# Mutating a nanobody against a Phascolarctobacterium short-chain dehydrogenase/reductase

The target, a short-chain dehydrogenase/reductase (SDR) from Phascolarctobacterium: MDKFDFNGKKVLVTGASSGVGREVAILLSAMGAKVVIVARRETELQKTLSLMEGSGHSYRVLDLTDFDGIVETVKDIIAKDGEKLDYIAHCAGLAVPIPLRSMSLANISQIFSSNTYSFMALLKCVAQKRLFNDGGAVVGISSCVGVYGQAANAVYGASKGAMDAFMKSAAKELRPRKIRVNTICPCGIKTEMLANQAVKAIEGDAINELPDYLMLPDKIASIVVALLSDSMQYISGVAIDVDEAKTWED

The starting nanobody, numbered sequentially: QVQLVETGGGLVQPGGSLRLSCAASGFTVSERINGWARQVPGKGLEWVSYITDRDVTGYQDSVKGRFTISRDNAKSTVYLQMNSLKPEDTAVYYCATADGDFASFFLMASWGQGTQVTVSS

Folding the sequences together gives this model.
């Protein structure tokens, strides 16, 4: 079984204060990476840091809806130790229902700022040779909703579809530097999950167990780390479905 | 420990109003997605409304224009103002919160115990 070797590599992980991003940061640290984690909530970032193995890790409090703030933060990360980034895992996002008749510029903008413009700001940084090493890789978390659609999720799906389209062009532009750019498109959250959670809360049970059809954050994190690794050196410019060939209508 | 307690339910005639309150502890309400869902008799749980950590609100089509979600960070409370109530609004109403950097209203982390709203003549 391949062990992915990230020794001596510097990695930026967004959305790292919980969920998939937290698990990606932990896993990369166990594989020898120096990891910089970013999210909005400092206390949760400190918790992620305490779970990571090794040394040389750090965090930054960063609002991912702030395009220019992302760029400035990446510059500061490089300036602090003089070491460029090798990898980026972009795990932050926002998914809320917006029926078509309820759309407004404000709610559209919030979704796109969180999901799409943040990714664009990161790739702007990757394009600058002083910030990001040749031969590196970027993985973003997209969604099957951007591929197949889902009622009341048109804005969310559009934001992830735009992320995927942007990724494909960025991958071609960065290919001469041997920088790979990919997204994954997980699927698995349904409206019926609210009913199961509420029943457990009414009965006094803690909601500790995810339904069987949800994908676990640690398994998604393993896929992210694999796509960053040199083992995947020929994979670039693809939006990879992570859905077990499940129909999107279910 | 995150805790959510709903109050303000009751019996009301069609066309009436109620204001639900959700007292929150263990987190800062302005830093999360907060929302309301309801269990309609004979049906599953359905989402009603949310407010994001950026004060962007959303409403299910059947309640838009009649319901207003808000919060008061100083009182650690989330509200649902329900106007022009209809018999089909009869349900147990739950407040909930989501956490995480990939914040999703569809996977709430914590729920209250619920409050009954009954709309009938």
């Amino acid at each position: 079984m391949d062990k992915f070797d990230f020794n001596g590599k510097k990695v930026l992980v967004t959305g790292a204060s919980s969920g998939v991003g937290r698990e990606v940061a932990i896993l990369l640290s166990a594989m020898g990476a120096k990891v910089v984690i970013v999210a909005r909530r400092e206390t949760e970032l400190q918790k992620t840091l305490s779970l990571m193995e090794g040394s040389g890790h750090s965090y930054r409090v960063l609002d991912l809806t702030d395009f220019d703030g992302i760029v400035e933060t990446v510059k500061d990360i490089i300036a602090k130790d003089g070491e460029k980034l090798d990898y980026i895992a972009h795990c932050a996002g926002l998914a809320v229902p917006i029926p078509l008749r309820s759309m407004s510029l404000a709610n559209i903008s919030q979704i796109f700022s969180s999901n799409t413009y943040s990714f664009m700001a990161l790739l702007k940084c990757v394009a600058q040779k002083r910030l990001f090493n040749d031969g590196g890789a970027v993985v973003g978390i997209s969604s099957c909703v951007g591929v197949y659609g889902q009622a009341a999720n048109a804005v969310y799906g559009a934001s992830k579809g735009a992320m995927d389209a942007f990724m494909k062009s960025a991958a071609k532009e960065l290919r001469p530097r041997k920088i790979r750019v990919n997204t994954i498109c997980p699927c698995g959250i349904k409206t019926e999950m609210l009913a199961n959670q509420a029943v457990k809360a009414i009965e006094g049970d803690a909601i500790n167990e995810l339904p069987d059809y949800l994908m676990l954050p640690d398994k998604i994190a393993s896929i992210v780390v694999a796509l960053l690794s040199d083992s995947m050196q020929y994979i670039s410019g693809v939006a990879i479905d992570v859905d077990e060939a499940k129909t999107w209508e279910d | 420990q995150v805790q959510l307690v709903e109050t303000g339910g009751g019996l009301v005639q069609p066309g009436g109003s109620l204001r639900l309150s959700c007292a929150a502890s263990g987190f800062t309400v302005s830093e999360r997605i907060n929302g309301w869902a309801r269990q309609v008799p004979g049906k599953g749980l359905e989402w009603v409304s949310y407010i994001t950590d950026r004060d962007v609100t959303g409403y299910q089509d059947s309640v838009k224009g009649r319901f207003t979600i808000s919060r008061d960070n100083a009182k650690s409370t989330v509200y649902l103002q329900m106007n022009s109530l209809k018999p089909e609004d009869t349900a147990v109403y739950y407040c909930a919160t989501a956490d995480g950097d990939f914040a999703s209203f569809f996977l709430m982390a914590s729920w209250g115990q619920g409050t009954q709203v009954t709309v009938s003549s």

All structures and binding outcomes here come from computation, not measurement.

## Trial 1: R54G/V56A/D101L

If I had to sum up the prediction for R54G/V56A/D101L against the starting design, our reference, I'd say worse. The variant has no reliable pose. In the reference, CDR2's R54 salt-bridges target D63, V56 rests against target N107 and Q110, and CDR3's D101 hydrogen-bonds to target S17. The mutations remove both charges and shrink V56, so any could be responsible.

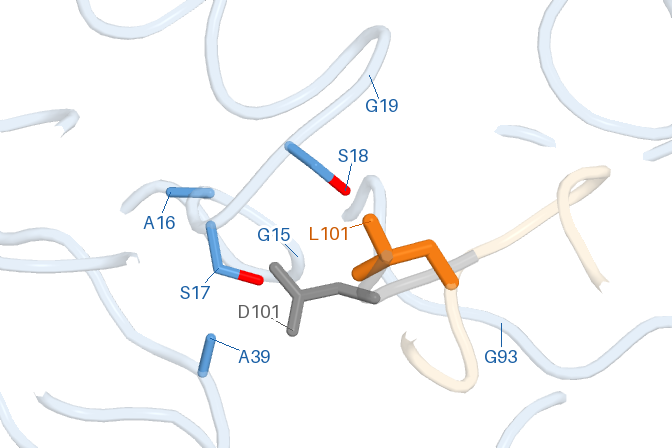
D101L near target G15, S17 and G93, with the old side chain gray, the new one orange and target residues blue. Dashes in these pictures mark polar contacts in a single prediction; the discussion ignores those that don't recur across predictions.

## Trial 2: T52Y/A103W

Taken as a pair, T52Y/A103W appears to disfavor predicted binding. In the reference, T52 hydrogen-bonds to target Q110, and A103 pairs its backbone with target G93 and A95. Large rings may crowd such close approaches, though the variant's placement is too uncertain to tell.

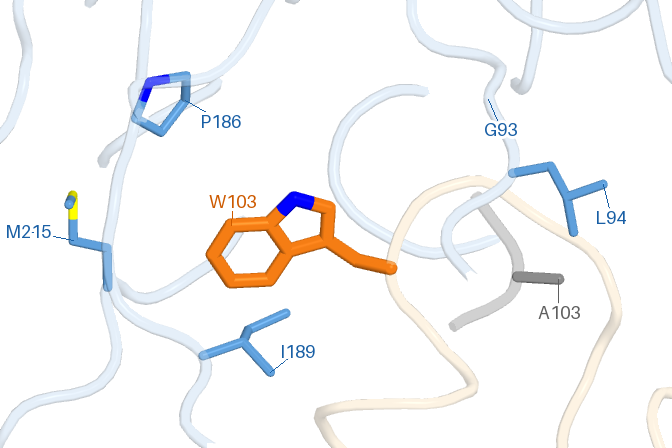
A103W laid onto the reference pose, near target G93, L94 and P186.

## Trial 3: I33P/G100A/L107Y

The I33P/G100A/L107Y variant's affinity is estimated to be lower than the reference's, with no dependable pose. CDR1's I33 ordinarily leans on target V96, while G100 and L107 in CDR3 only graze the target. Proline could distort CDR1, but that is a guess.

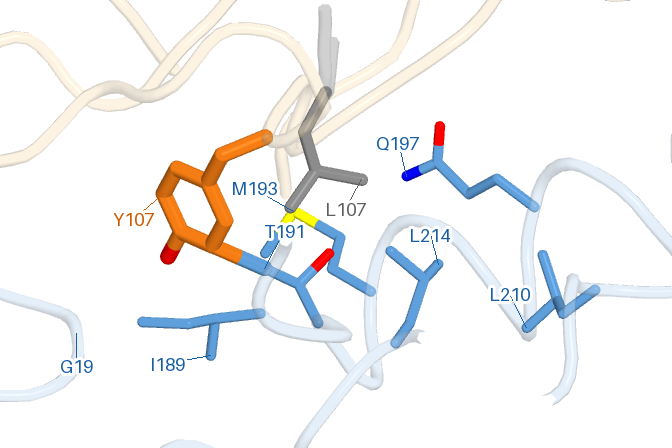
L107Y near target I189, L210 and L214.

## Trial 4: R32Y/R54H/S104E

The modelled interface after R32Y/R54H/S104E is plausibly more stable, and this becomes the reference. R32 has no steady partner, whereas Y32 lies against target R41 and hydrogen-bonds to it. H54 gives up the salt bridge but hydrogen-bonds to target D63, T65 and Q110, without putting a positive charge beside target R40. E104, like the serine, makes only glancing contact.

The pose shifts, loosening the hold of F102 and A103 on target G93. My inference is that shedding arginines suits this arginine-bearing patch, though no mutation is isolated.

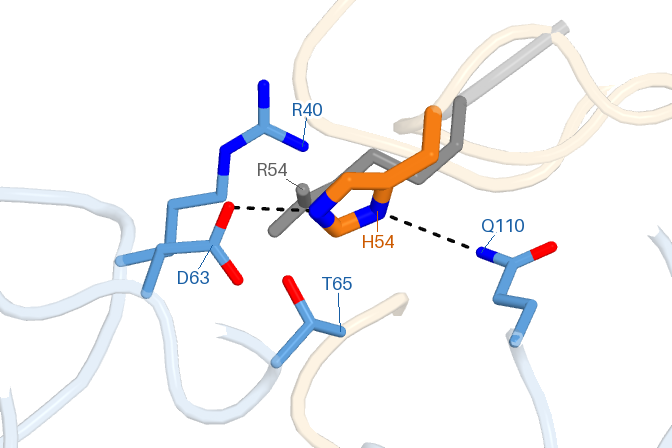
R54H among target R40, D63, T65 and Q110.

## Trial 5: T52H/D101Q/E104I

For T52H/D101Q/E104I, the predicted affinity points sharply down, and no convincing pose emerges. In the current reference, D101 salt-bridges target R41, which neutral glutamine cannot do. Histidine may also fit poorly where T52 meets target Q110, while E104 has little contact to lose.

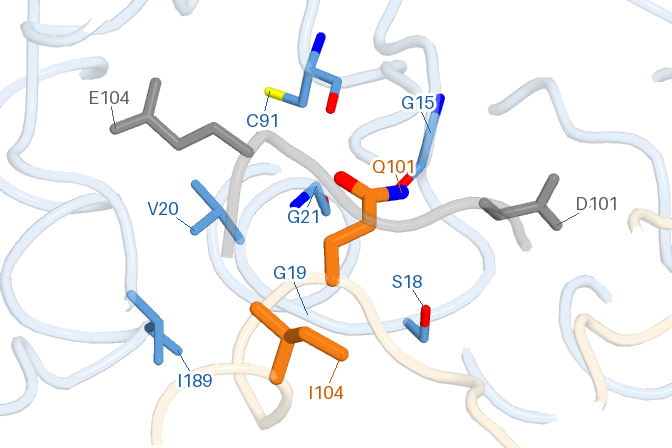
D101Q and E104I laid onto the reference pose, near target S18, G19 and I189.

## Trial 6: E31Y/A103R/F105V

For binding to the target, E31Y/A103R/F105V is predicted to be very harmful. In the reference, E31 sits against target R41, A103 brushes target G93, and F105 has no steady partner. Losing an acid and adding an arginine may be unwelcome here, but without a settled pose the contacts explain little.

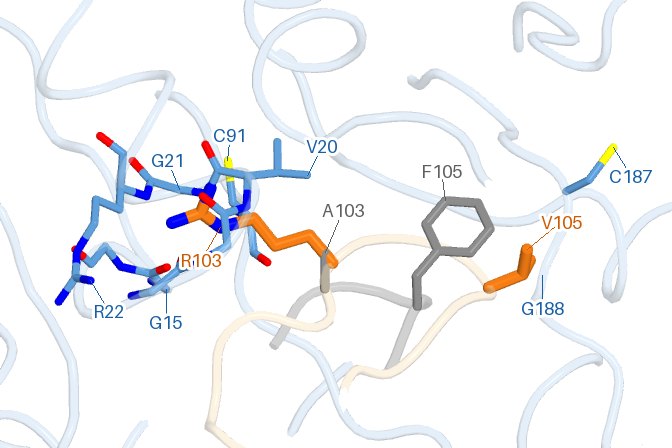
F105V and A103R laid onto the reference pose, near target S18, G19 and C187.

## Trial 7: H54Y/F102G

In a word, the forecast for H54Y/F102G is worse, with no trustworthy placement. Tyrosine may be too long to reproduce H54's hydrogen bonds to target D63, T65 and Q110. F102 only skims target residues 93–95, though glycine could also change how CDR3 folds.

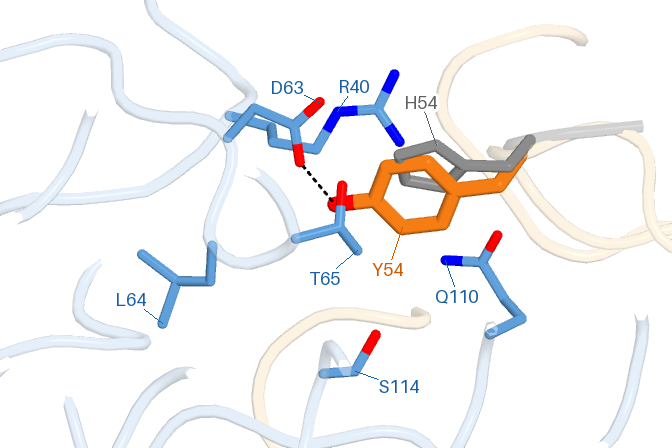
H54Y near target D63, T65 and Q110.

## Trial 8: Y32N/Y50E/T52S

Taken together, Y32N/Y50E/T52S appears to strongly disfavor computed binding, and the pose is unresolved. Y32 loses the ring that meets target R41, and T52 loses a methyl beside target Q110. CDR2's Y50 normally covers target V96 and P97 and hydrogen-bonds to the latter's backbone. Glutamate is probably a poor match for that nonpolar surface.

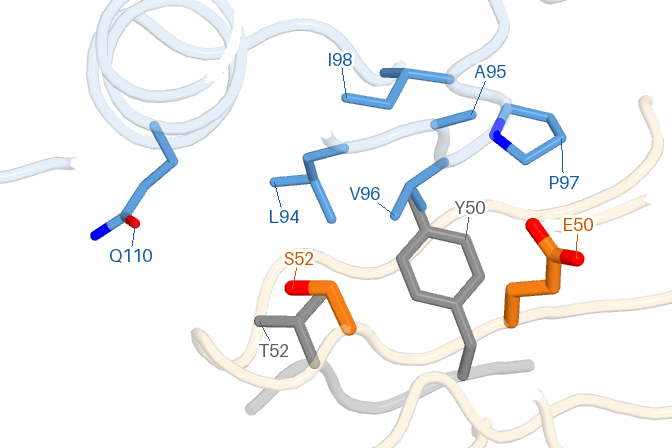
Y50E and T52S near target V96, P97 and Q110.

## Trial 9: D53K/H54N

The D53K/H54N variant's estimated affinity falls far below the reference's. D53 salt-bridges target R40, so lysine would replace attraction with repulsion. Asparagine might also miss H54's hydrogen-bond partners. Both ideas are inferences, since the variant finds no clear pose.

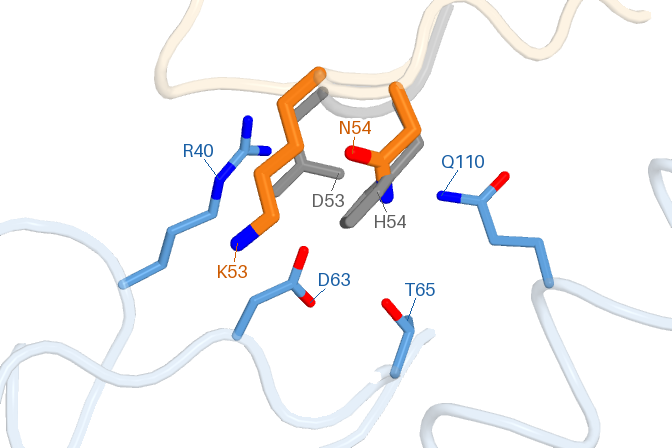
H54N and D53K laid onto the reference pose, near target R40, D63, T65 and Q110.

## Trial 10: Y50L/F105Y/L107Y

After Y50L/F105Y/L107Y, the predicted interface is plausibly much less stable, with no credible pose. Leucine is nonpolar but cannot supply Y50's hydrogen bond to the backbone of target P97. F105 and L107 make little contact in the reference, so the effect of tyrosines there is unclear.

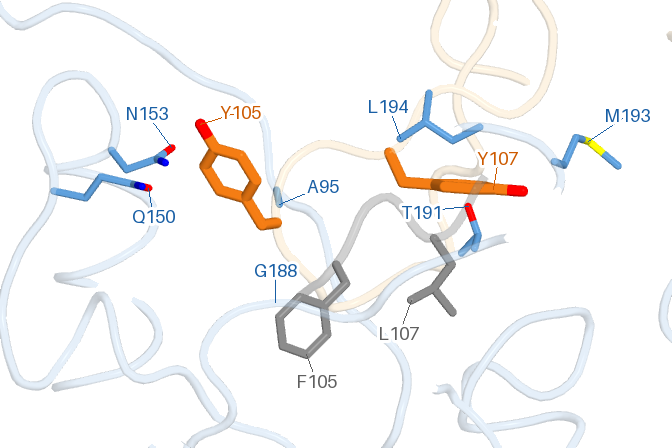
F105Y and L107Y near target A95, M193 and L194.

## Trial 11: V56I/A103G/L107M

For V56I/A103G/L107M, the predicted affinity points up, making this the new reference. I56 keeps valine's contacts with target N107 and Q110 and also reaches A106. Flexible M107 settles against target I189, whereas leucine only grazes the surface. G103 gives up alanine's faint touch on target G93. Better nonpolar packing is a likely reason, though I can't divide the credit.

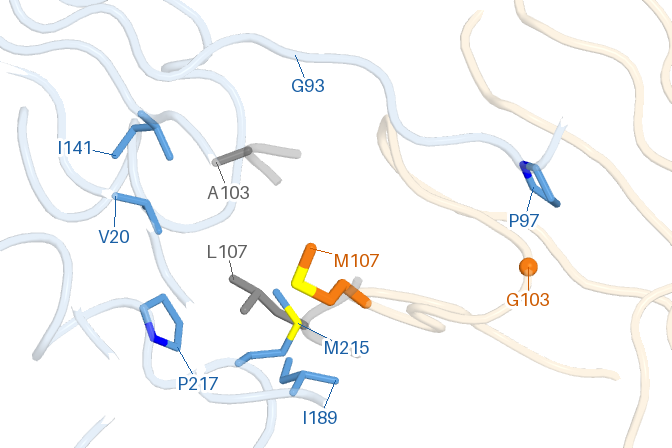
L107M and A103G near target G93, I189 and M215.

## Trial 12: Y50T/D53Q/D99Q

Y50T/D53Q/D99Q is expected to be very damaging to binding, and its placement is uncertain. The glutamines remove the charges that pair D53 with target R40 and CDR3's D99 with target R41. Threonine is also probably too short to cover target V96 and P97 as Y50 does.

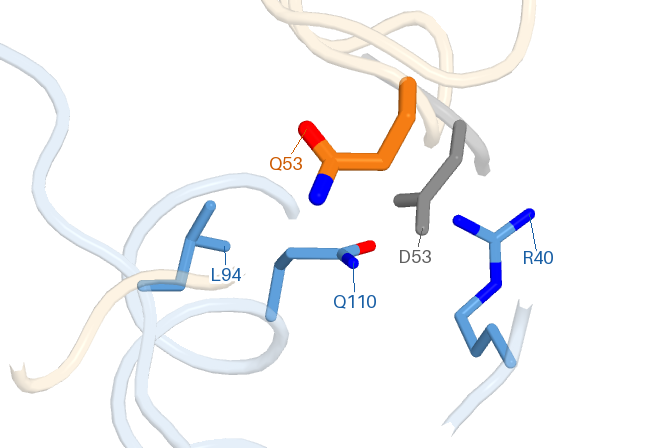
D53Q near target R40, L94 and Q110.

## Trial 13: G100P/F102G

My one-word summary of the prediction for G100P/F102G is better, and it becomes the reference. P100 rests against target R40, where glycine only brushes target G93 and L94. G102, like the phenylalanine, makes light contact. The pose shifts: D99 gains a hydrogen bond to target S17 and framework W111 meets target L194, while E31 leaves target R41 and M107 leaves target I189.

Proline may stiffen CDR3 while glycine lets it turn. F102G also appears in trial 7's lower-ranked variant, so its value may depend on the accompanying residues.

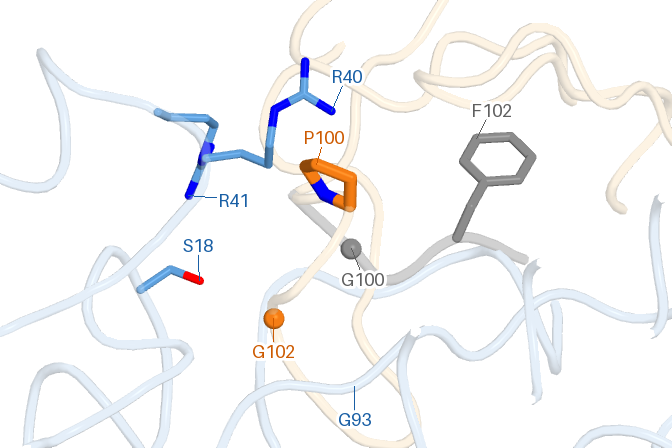
F102G and G100P near target S18, R40, R41 and G93, with the old binder laid onto the new pose.

## Trial 14: D101S/G102N/F105Y

As a set, D101S/G102N/F105Y appears to weigh heavily against predicted binding. S101 keeps the backbone pairing with target G93 but loses aspartate's contacts with target A39 and R40. Y105 retains target G188 and M193 but loses F105's contacts with target V145 and T191. P100 also leaves target R40. N102 adds hydrogen bonds to target S18 and G93, which apparently don't compensate.

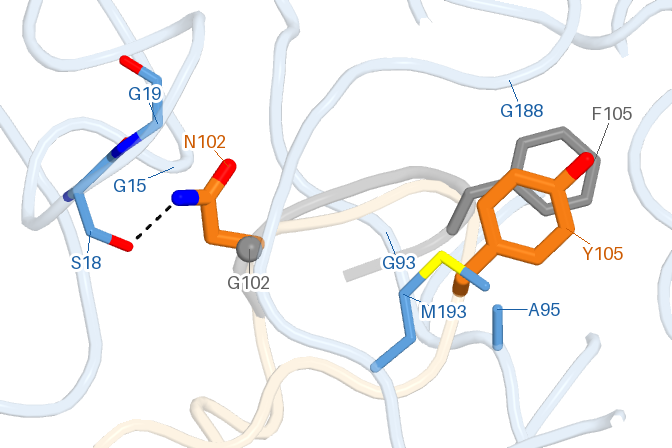
F105Y and G102N near target S18, G93, G188 and M193.

## Trial 15: T52I/G102L/F106I

The affinity estimate for T52I/G102L/F106I is much lower than the reference's. I52 touches target V96 and Q110 but lacks threonine's hydrogen bond. Nearby, D53 loses its hydrogen bond to target Q110, and H54 loses those to target D63 and T65. I106 gives up F106's packing against target T191, and L102 gains no firm contact. Disruption of CDR2's polar network seems a reasonable suspect.

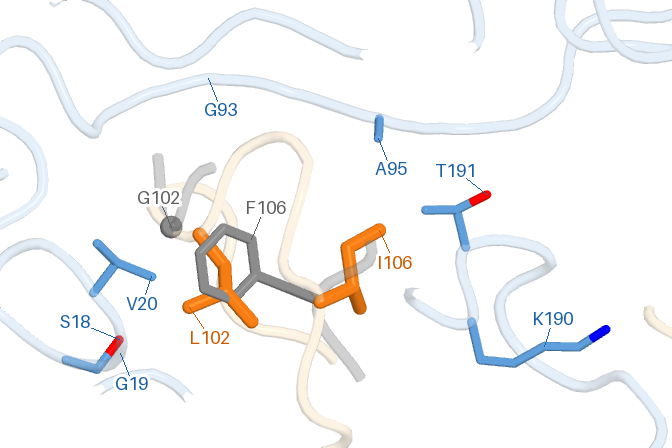
F106I and G102L near target S18, G19, K190 and T191.

## Trial 16: Y50Q/D101E

With Y50Q/D101E, the modelled interface is plausibly far less stable. Q50 keeps the hydrogen bond to target P97's backbone but no longer packs against that proline. E101 reproduces aspartate's contacts, although P100 leaves target R40, and E31 and F105 pick up target R41 and P186, respectively. The missing ring or longer acid may matter, but these modest changes don't fully explain so large a drop.

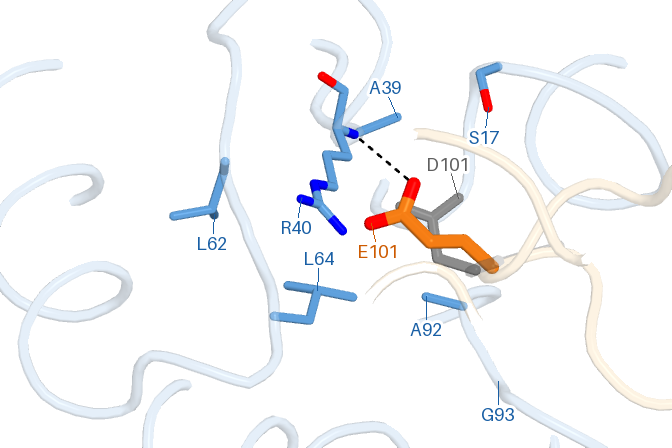
D101E near target A39, R40 and G93.

## The resulting design

The best design comes from trial 13 and carries R32Y/R54H/V56I/G100P/F102G/A103G/S104E/L107M. It is predicted to bind far better than the start, with moderate confidence in its interface.

Its sequence: QVQLVETGGGLVQPGGSLRLSCAASGFTVSEYINGWARQVPGKGLEWVSYITDHDITGYQDSVKGRFTISRDNAKSTVYLQMNSLKPEDTAVYYCATADPDGGEFFMMASWGQGTQVTVSS

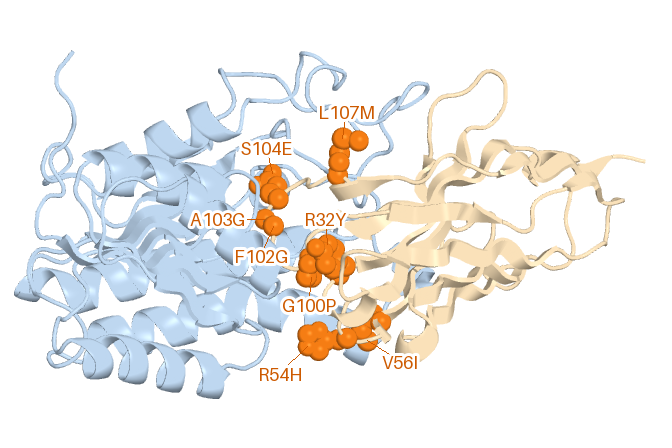
The whole final complex, with the target pale blue, the binder pale orange and side chains that differ from the start as orange spheres.

## What this target wants

Because mutations always come in groups, these preferences are inferred. Around target R40 and R41, the predictions favor acids at binder D53, D99 and D101, with Y32 and P100 providing packing. Even glutamate at 101 has no support.

At target D63, T65 and Q110, they favor compact hydrogen bonders, T52 and H54, with nonpolar I56 alongside. Target V96 and P97 seem to want binder Y50, which supplies both a ring and a hydroxyl. Every variant replacing it fares far worse.

In CDR3, the predictions favor glycines at 102 and 103 near target G93, followed by F105, F106 and M107 against target residues including V145, T191, M193 and L194. Framework W47 and W111 add packing on target P97 and L194, and binder D61 salt-bridges target R101, though none of these is varied.

The predictions argue against adding positive charge near the target's arginines, putting bulky residues at binder 52 or 103, using tyrosine at 105 or 107, and trading established contacts for extra hydrogen bonds elsewhere.